The target is Archease from unclassified Nitrospira, or possibly one domain of it.

Target sequence: MTDDMGKAHRFLDEIVLGDLAFEATGNSVSELFAAAGLAVIEVMADPLTVETNWTKDCFLSESELEDLFFEWLNSIVFIKDVEGVVFHKVHAMVRQDSENNLWHLDATLTGDRVDAARQDLRTDVKAVTKHLFEIRHDESGWYARAVLDL

Starting minibinder sequence: MKKFWSLSDFLDEEDFPRFYRNPRDAVVVMLKFMYRFIKKAKEEGLSDEEIEERLEKYIKIFIKMFLRNKRR

All structures and outcomes described here are computational predictions, and none comes from an experiment.

## Trial 1: I63K

I63K replaces Ile63, which lies in the binder's third helix and makes no steady contact with the target. The predicted effect is negative, and the starting design remains the baseline. The variant cannot be placed reliably on the target. Interface contacts do not explain this, but a charged lysine may disrupt hydrophobic packing within the binder.

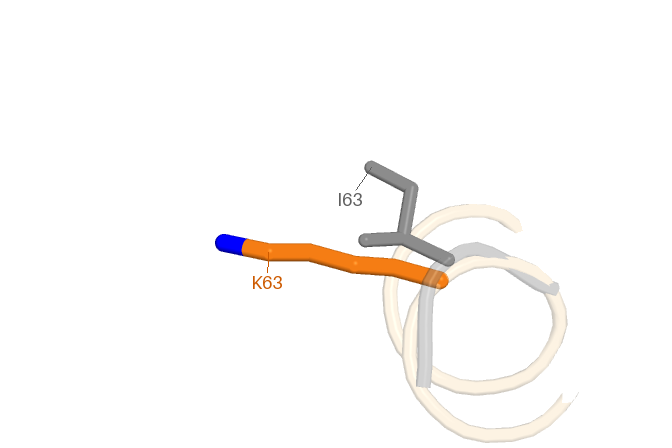
I63K laid onto the earlier design's pose, with the old side chain gray and the new one orange; target residues, blue in these close-ups, are too distant to be drawn here. These views use one predicted model apiece and draw its polar contacts as dashes; the discussion ignores those that don't recur across predictions.

## Trial 2: L7V+K57R

Leu7, in the binder's N-terminal loop, packs against the target's Val82 and forms a backbone hydrogen bond with Asp81. Lys57, in the third helix, makes a salt bridge with the target's Asp81, hydrogen-bonds to the Val125 backbone and rests on Lys126, close to the like charge of Lys80.

The pair has a positive predicted effect and becomes the baseline. Val7 preserves the leucine's contacts, while Arg57 gives up the Val125 bond and bridges both Asp81 and Asp124. The binder's Ser8 gains hydrogen bonds to the backbone of Val82 and Glu83, although its Trp5 loses one to Asp124. Arginine's broad guanidinium group plausibly suits the neighbouring carboxylates, but neither substitution is tested alone.

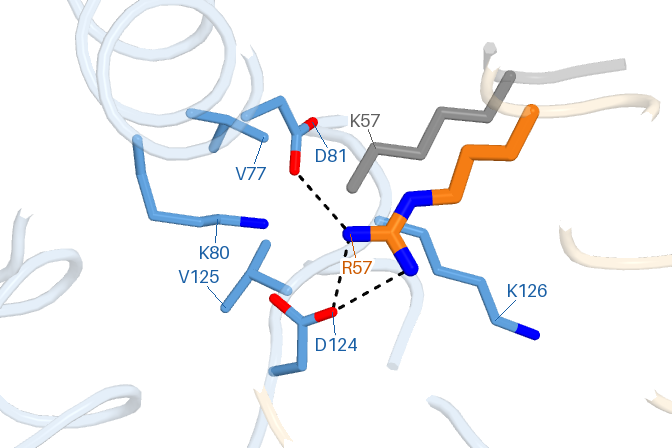
K57R with the target's Lys80, Asp81, Asp124, Val125 and Lys126.

## Trial 3: F16P

Phe16, in the binder's first helix, only grazes the target's Val82. Changing it to proline has a strongly negative predicted effect, and no dependable binding pose emerges. So slight a contact is unlikely to account for this. Proline lacks the amide hydrogen used in helical hydrogen bonding, and removing the aromatic ring may also weaken the binder's own packing.

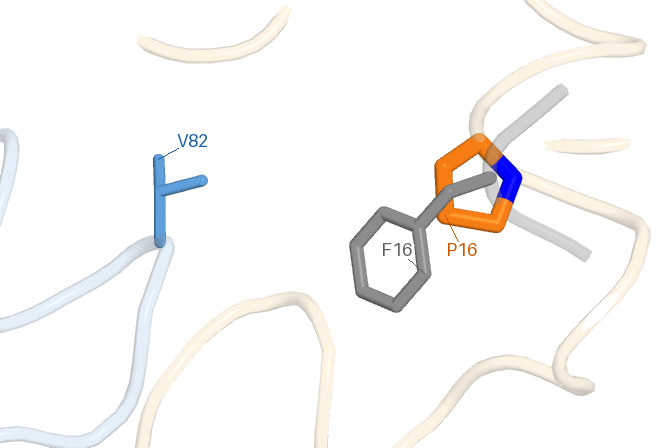
F16P beside the target's Val82.

## Trial 4: F4L+R57K

The binder's Phe4 extends from the N-terminal loop to pack against the target's Met44, Val114, Leu121, Thr123 and Asp124. Its Arg57 pairs with Asp81 and Asp124.

The predicted effect is strongly negative, and the pair is discarded. The binder adopts a different pose, in which neither Leu4 nor Lys57 keeps a steady contact. Because lysine was compatible with this site in the starting design, suspicion falls on the smaller leucine underfilling the hydrophobic patch, although both changes may contribute.

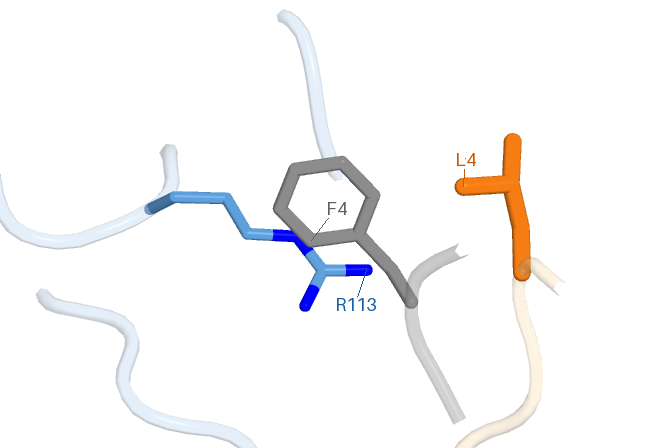
F4L, with the old binder laid onto the new pose, near the target's Arg113.

## Trial 5: R68K

Arg68, late in the binder's third helix, forms a salt bridge with the target's Glu71 and lies against Phe78. With lysine in its place, the predicted effect is neutral and the baseline stands. Lys68 retains the packing but not the salt bridge, and the binder's Ser6 gains a hydrogen bond to the Gly84 backbone. The Glu71 pairing therefore seems dispensable, and either long side chain can cover the aromatic ring.

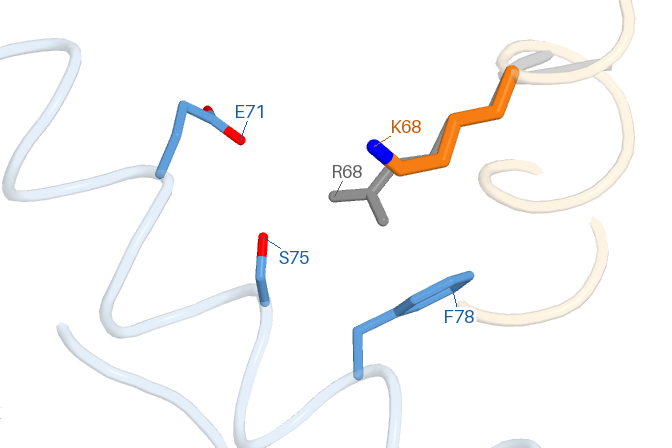
R68K with the target's Glu71, Ser75 and Phe78.

## Trial 6: S8W+E53W

Ser8, in the binder's loop, hydrogen-bonds to the backbone of the target's Val82 and Glu83. Glu53, in the third helix, forms a salt bridge with the target's Lys126.

Together the tryptophans have a large negative predicted effect and are not retained. The variant has no reliable pose. A bulky indole at position 8 could crowd the closely apposed backbones, while one at position 53 removes a complementary charge; either could be responsible.

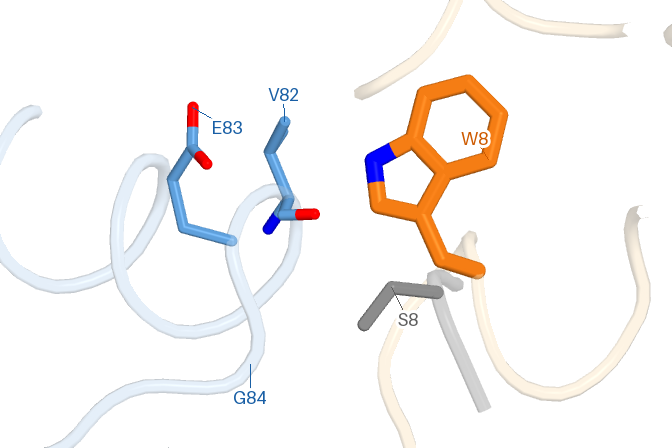
S8W with the target's Val82, Glu83 and Gly84.

## Trial 7: R57M+R68F

Both substitutions replace arginines in the binder's third helix. Arg57 bridges the target's Asp81 and Asp124, and Arg68 contacts Glu71 and Phe78.

Here the predicted effect is sharply negative, so both arginines stay. The binder's placement becomes uncertain. Since trial 5 tolerates loss of the Glu71 bridge, leaving the aspartates without a cationic partner is the more appealing explanation. However, Lys68 kept both charge and flexibility, so a cost from Phe68 cannot be excluded.

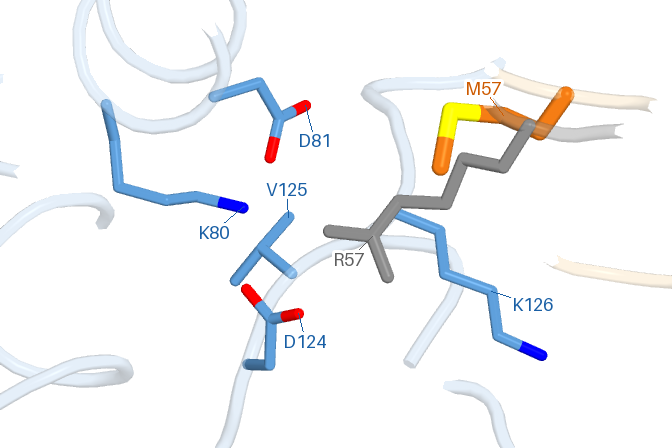
R57M laid onto the earlier design's pose, with the target's Lys80, Asp81, Asp124 and Lys126.

## Trial 8: F4W

F4W enlarges the binder ring that sits against the target's Met44, Val114, Leu121, Thr123 and Asp124. The predicted effect is essentially neutral, and Phe4 is kept. Trp4 occupies much the same patch, reaching Lys80 and Val86 but leaving Val114, while the binder's Ser6 stops packing on Asp81. The site appears to accommodate a larger aromatic group without rewarding the extra bulk.

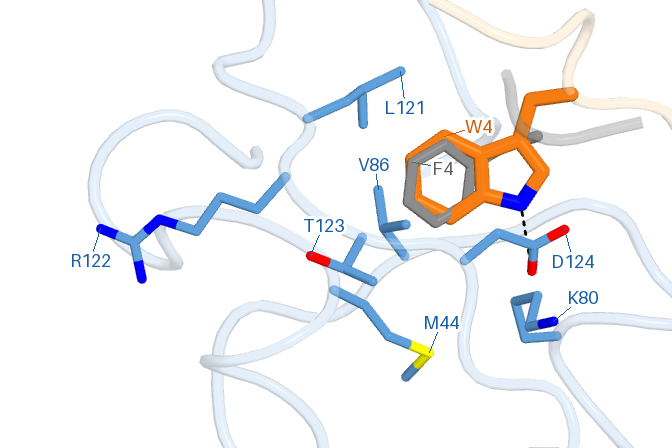
F4W among the target's Met44, Lys80, Val86, Leu121, Thr123 and Asp124.

## Trial 9: M65I

Met65, in the binder's third helix, packs against Phe78 and Val82 on a target helix. Isoleucine here produces a strongly negative predicted effect, leaving no trustworthy pose. Hydrophobicity alone is evidently insufficient. Methionine's long, flexible chain probably fits across these residues in a way that the shorter, β-branched isoleucine cannot.

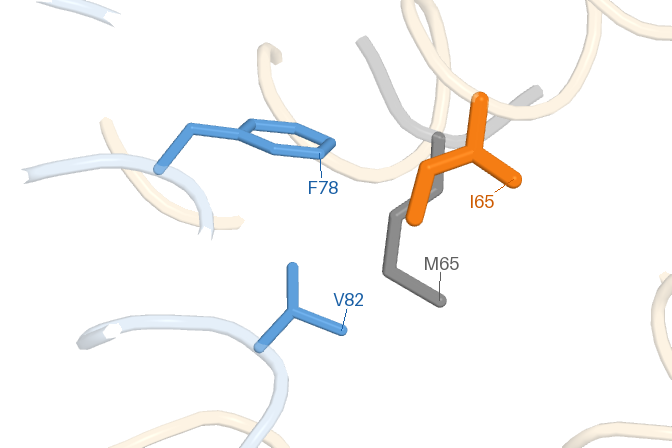
M65I with the target's Phe78 and Val82.

## Trial 10: S8A+M34F

The binder's Ser8 bonds to the target's backbone at Val82 and Glu83, whereas Met34, in the second helix, has no persistent target contact.

The predicted effect is positive, and both substitutions enter the baseline. Ala8 keeps the backbone bond to Val82 and now packs against Glu83, suggesting that the serine hydroxyl is unnecessary. Phe34 remains off the interface and might improve the binder's internal packing. Their separate contributions are unknown.

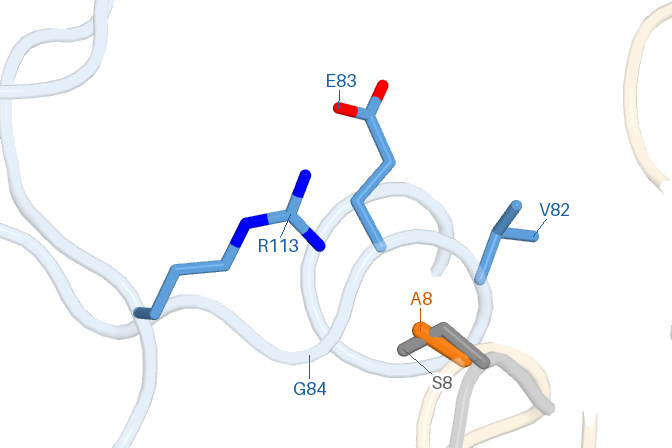
S8A with the target's Val82, Glu83, Gly84 and Arg113.

## Trial 11: K3E

K3E reverses the charge of a binder loop residue that only brushes the target's Asp124. Its predicted effect is positive, and Glu3 is carried forward. The glutamate is just as marginal to the interface, so direct contacts offer no explanation. A change in longer-range electrostatics or loop conformation is possible.

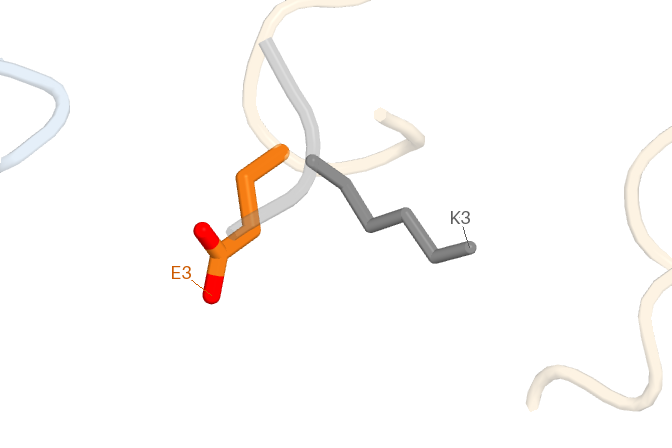
K3E, with no target residue near enough to be drawn.

## Trial 12: V7T+I61V

The binder's Val7 packs on the target's Val82 and shares a backbone hydrogen bond with Asp81. Ile61, in the third helix, also rests against Asp81.

Conservative as the changes are, their predicted effect is strongly negative, and the baseline is unchanged. No credible pose is obtained. Threonine puts a hydroxyl into a nonpolar contact, and valine shortens the side chain at position 61. Either or both may loosen packing around the target helix.

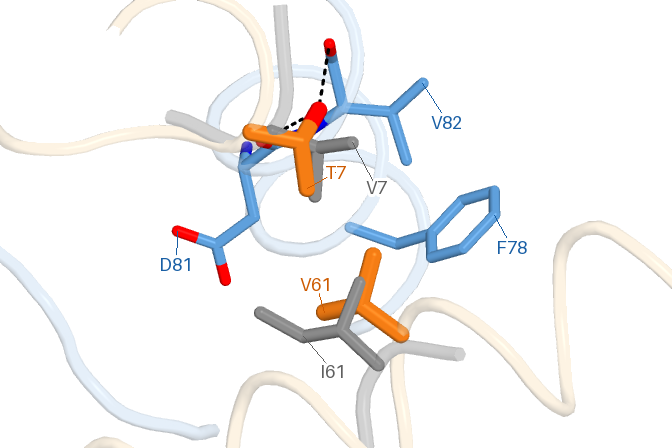
V7T+I61V with the target's Phe78, Asp81 and Val82.

## Trial 13: Y20L

Tyr20 belongs to the binder's first helix and does not steadily touch the target. For leucine the predicted effect is negative, so tyrosine stays. Leu20 likewise makes no lasting contact, but the binder's Ser6 loses its hydrogen bond to the Gly84 backbone. The tyrosine may help support the binding loop indirectly.

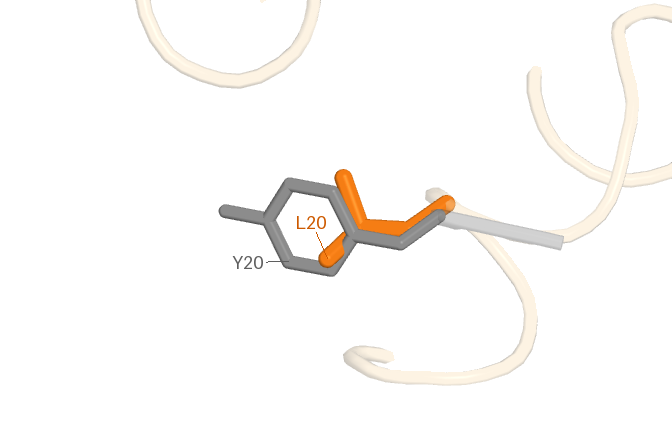
Y20L, with no target residue within drawing distance.

## Trial 14: F4Y

F4Y adds a hydroxyl to the binder's Phe4, which in this baseline contacts the target's Met44, Val86, Val114, Leu121, Thr123 and Asp124. A large negative predicted effect follows, and the substitution is dropped.

Tyr4 leaves the hydrophobic patch, hydrogen-bonding to Asp81 and the Lys80 backbone and packing against Lys80 and Asp124. The binder's Met1 moves in against Met44, Arg122 and Thr123, while Ser6 loses its packing on Asp81. Since tryptophan is tolerated, size is an unlikely cause. The hydroxyl probably draws the ring toward polar partners, whose hydrogen bonds do not repay the lost burial.

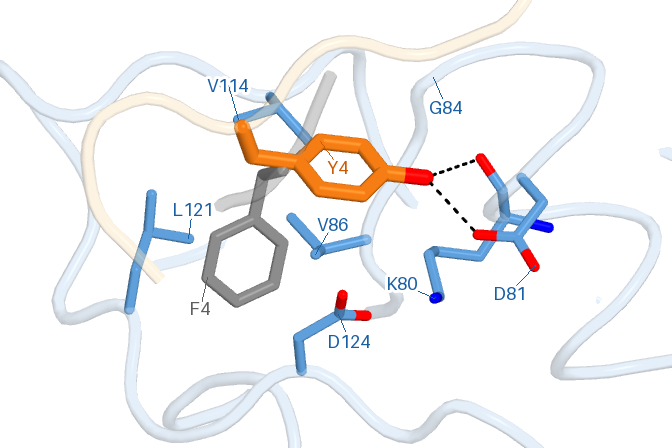
F4Y with the target's Lys80, Asp81, Val86, Val114, Leu121 and Asp124.

## Trial 15: S6G+P17K

Ser6, in the binder's loop, packs on the target's Asp81 and hydrogen-bonds to the Gly84 backbone. Pro17, in the first helix, has no stable target contact.

The combination is rejected, its predicted effect being strongly negative. Gly6 merely skims the target, and Lys17 stays clear. The binder's Arg68 also loses a hydrogen bond to Ser75. New contacts fail to compensate: the binder's Val7 and Phe16 engage Val82 through a backbone bond and packing, respectively, and its Asp9 pairs with Arg113. Introducing glycine and removing proline could each make the binder too flexible.

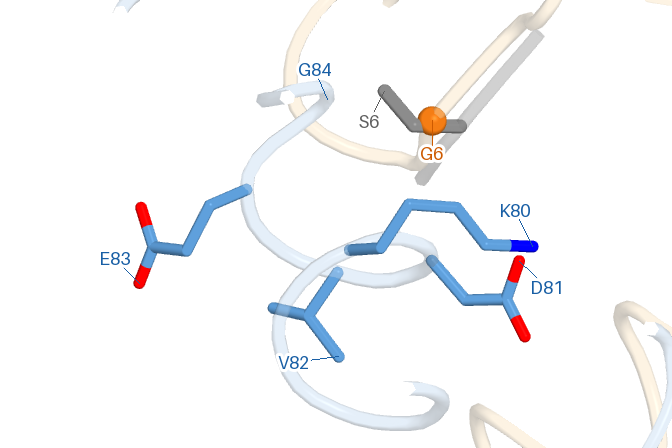
S6G with the target's Lys80, Asp81, Val82, Glu83 and Gly84.

## Trial 16: M1P

The binder's first residue, Met1, has no consistent contact with the target. Proline gives a positive predicted effect and joins the baseline. Pro1 packs against Ala116 and Leu121 in a target loop, and the binder's Ile61 gains contact with Phe78. The compact, rigid ring probably settles the terminus against nonpolar surface adjoining the Phe4 site.

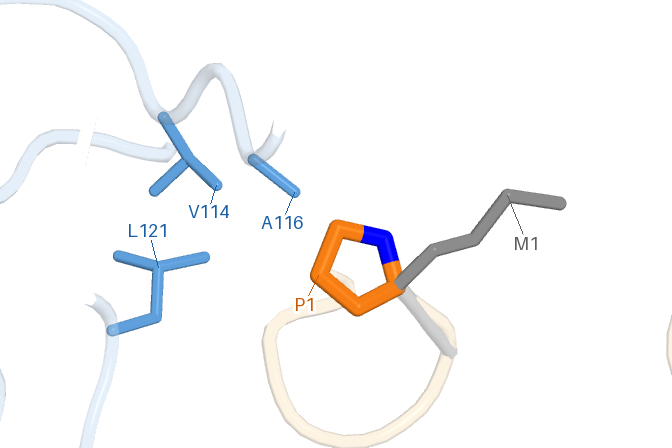
M1P with the target's Val114, Ala116 and Leu121.

## Trial 17: S6G+L67E

This pair replaces the binder's Ser6, which contacts the target's Asp81 and Gly84, and Leu67, a third-helix residue without steady target contacts.

The predicted effect is negative, and neither substitution is adopted. Gly6 again makes only glancing contact, and Glu67 makes nothing lasting. The backbone bond from Val7 to the target's Val82 and the salt bridge from Asp9 to its Arg113 reappear. Two unfavorable variants sharing S6G suggest that the serine matters, although glycine is never tested alone.

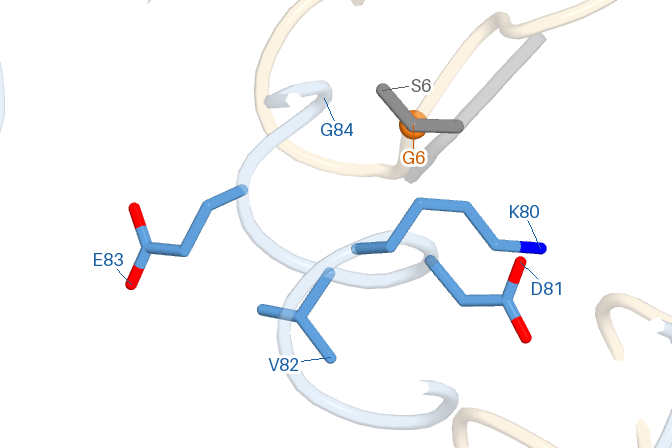
S6G beside the target's Lys80, Asp81, Val82, Glu83 and Gly84.

## What the target wants from a binder

The best design is the baseline from trial 16, carrying M1P+K3E+L7V+S8A+M34F+K57R. It is predicted to be far better than the starting design, with a confidently modelled interface.

Final sequence: PKEFWSVADFLDEEDFPRFYRNPRDAVVVMLKFFYRFIKKAKEEGLSDEEIEERLERYIKIFIKMFLRNKRR

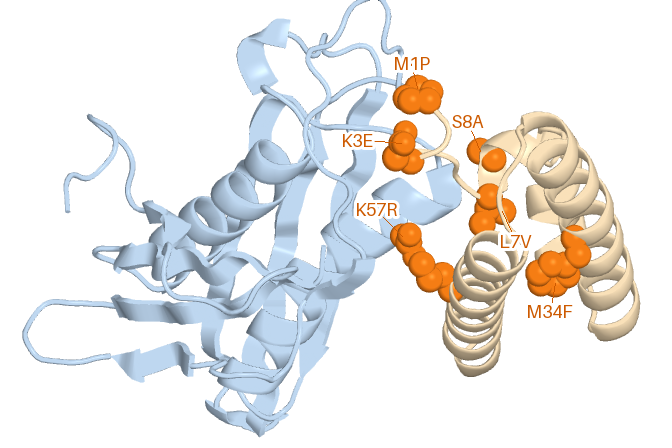
The final complex, with the target pale blue, the binder pale orange and side chains that differ from the start as orange spheres.

The predictions favor a binder that engages the target through both its N-terminal loop and its third helix. In the loop, position 4 calls for phenylalanine or tryptophan against the target's Met44, Val86 and Leu121, with Pro1 extending the packing to Ala116. Serine at position 6, a nonpolar residue at 7 and a small one at 8 accompany hydrogen bonding to the target's backbone from Asp81 to Gly84.

In the helix, the favored arrangement places Arg57 between the target's Asp81 and Asp124, and Glu53 opposite Lys126. The binder's Ile61, Lys64, Met65 and Arg68 cover Phe78, with lysine an acceptable alternative at 68. Glu3 is also preferred, for reasons the contacts leave unclear.

The predictions disfavor tyrosine at position 4 and isoleucine at 65. Less certainly, because the changes come in pairs, they argue against leucine at 4, glycine at 6, threonine at 7, bulk at 8, valine at 61 and loss of charge at 53 or 57. They also favor keeping Phe16, Tyr20 and Ile63, which hardly meet the target but may hold the binder in shape.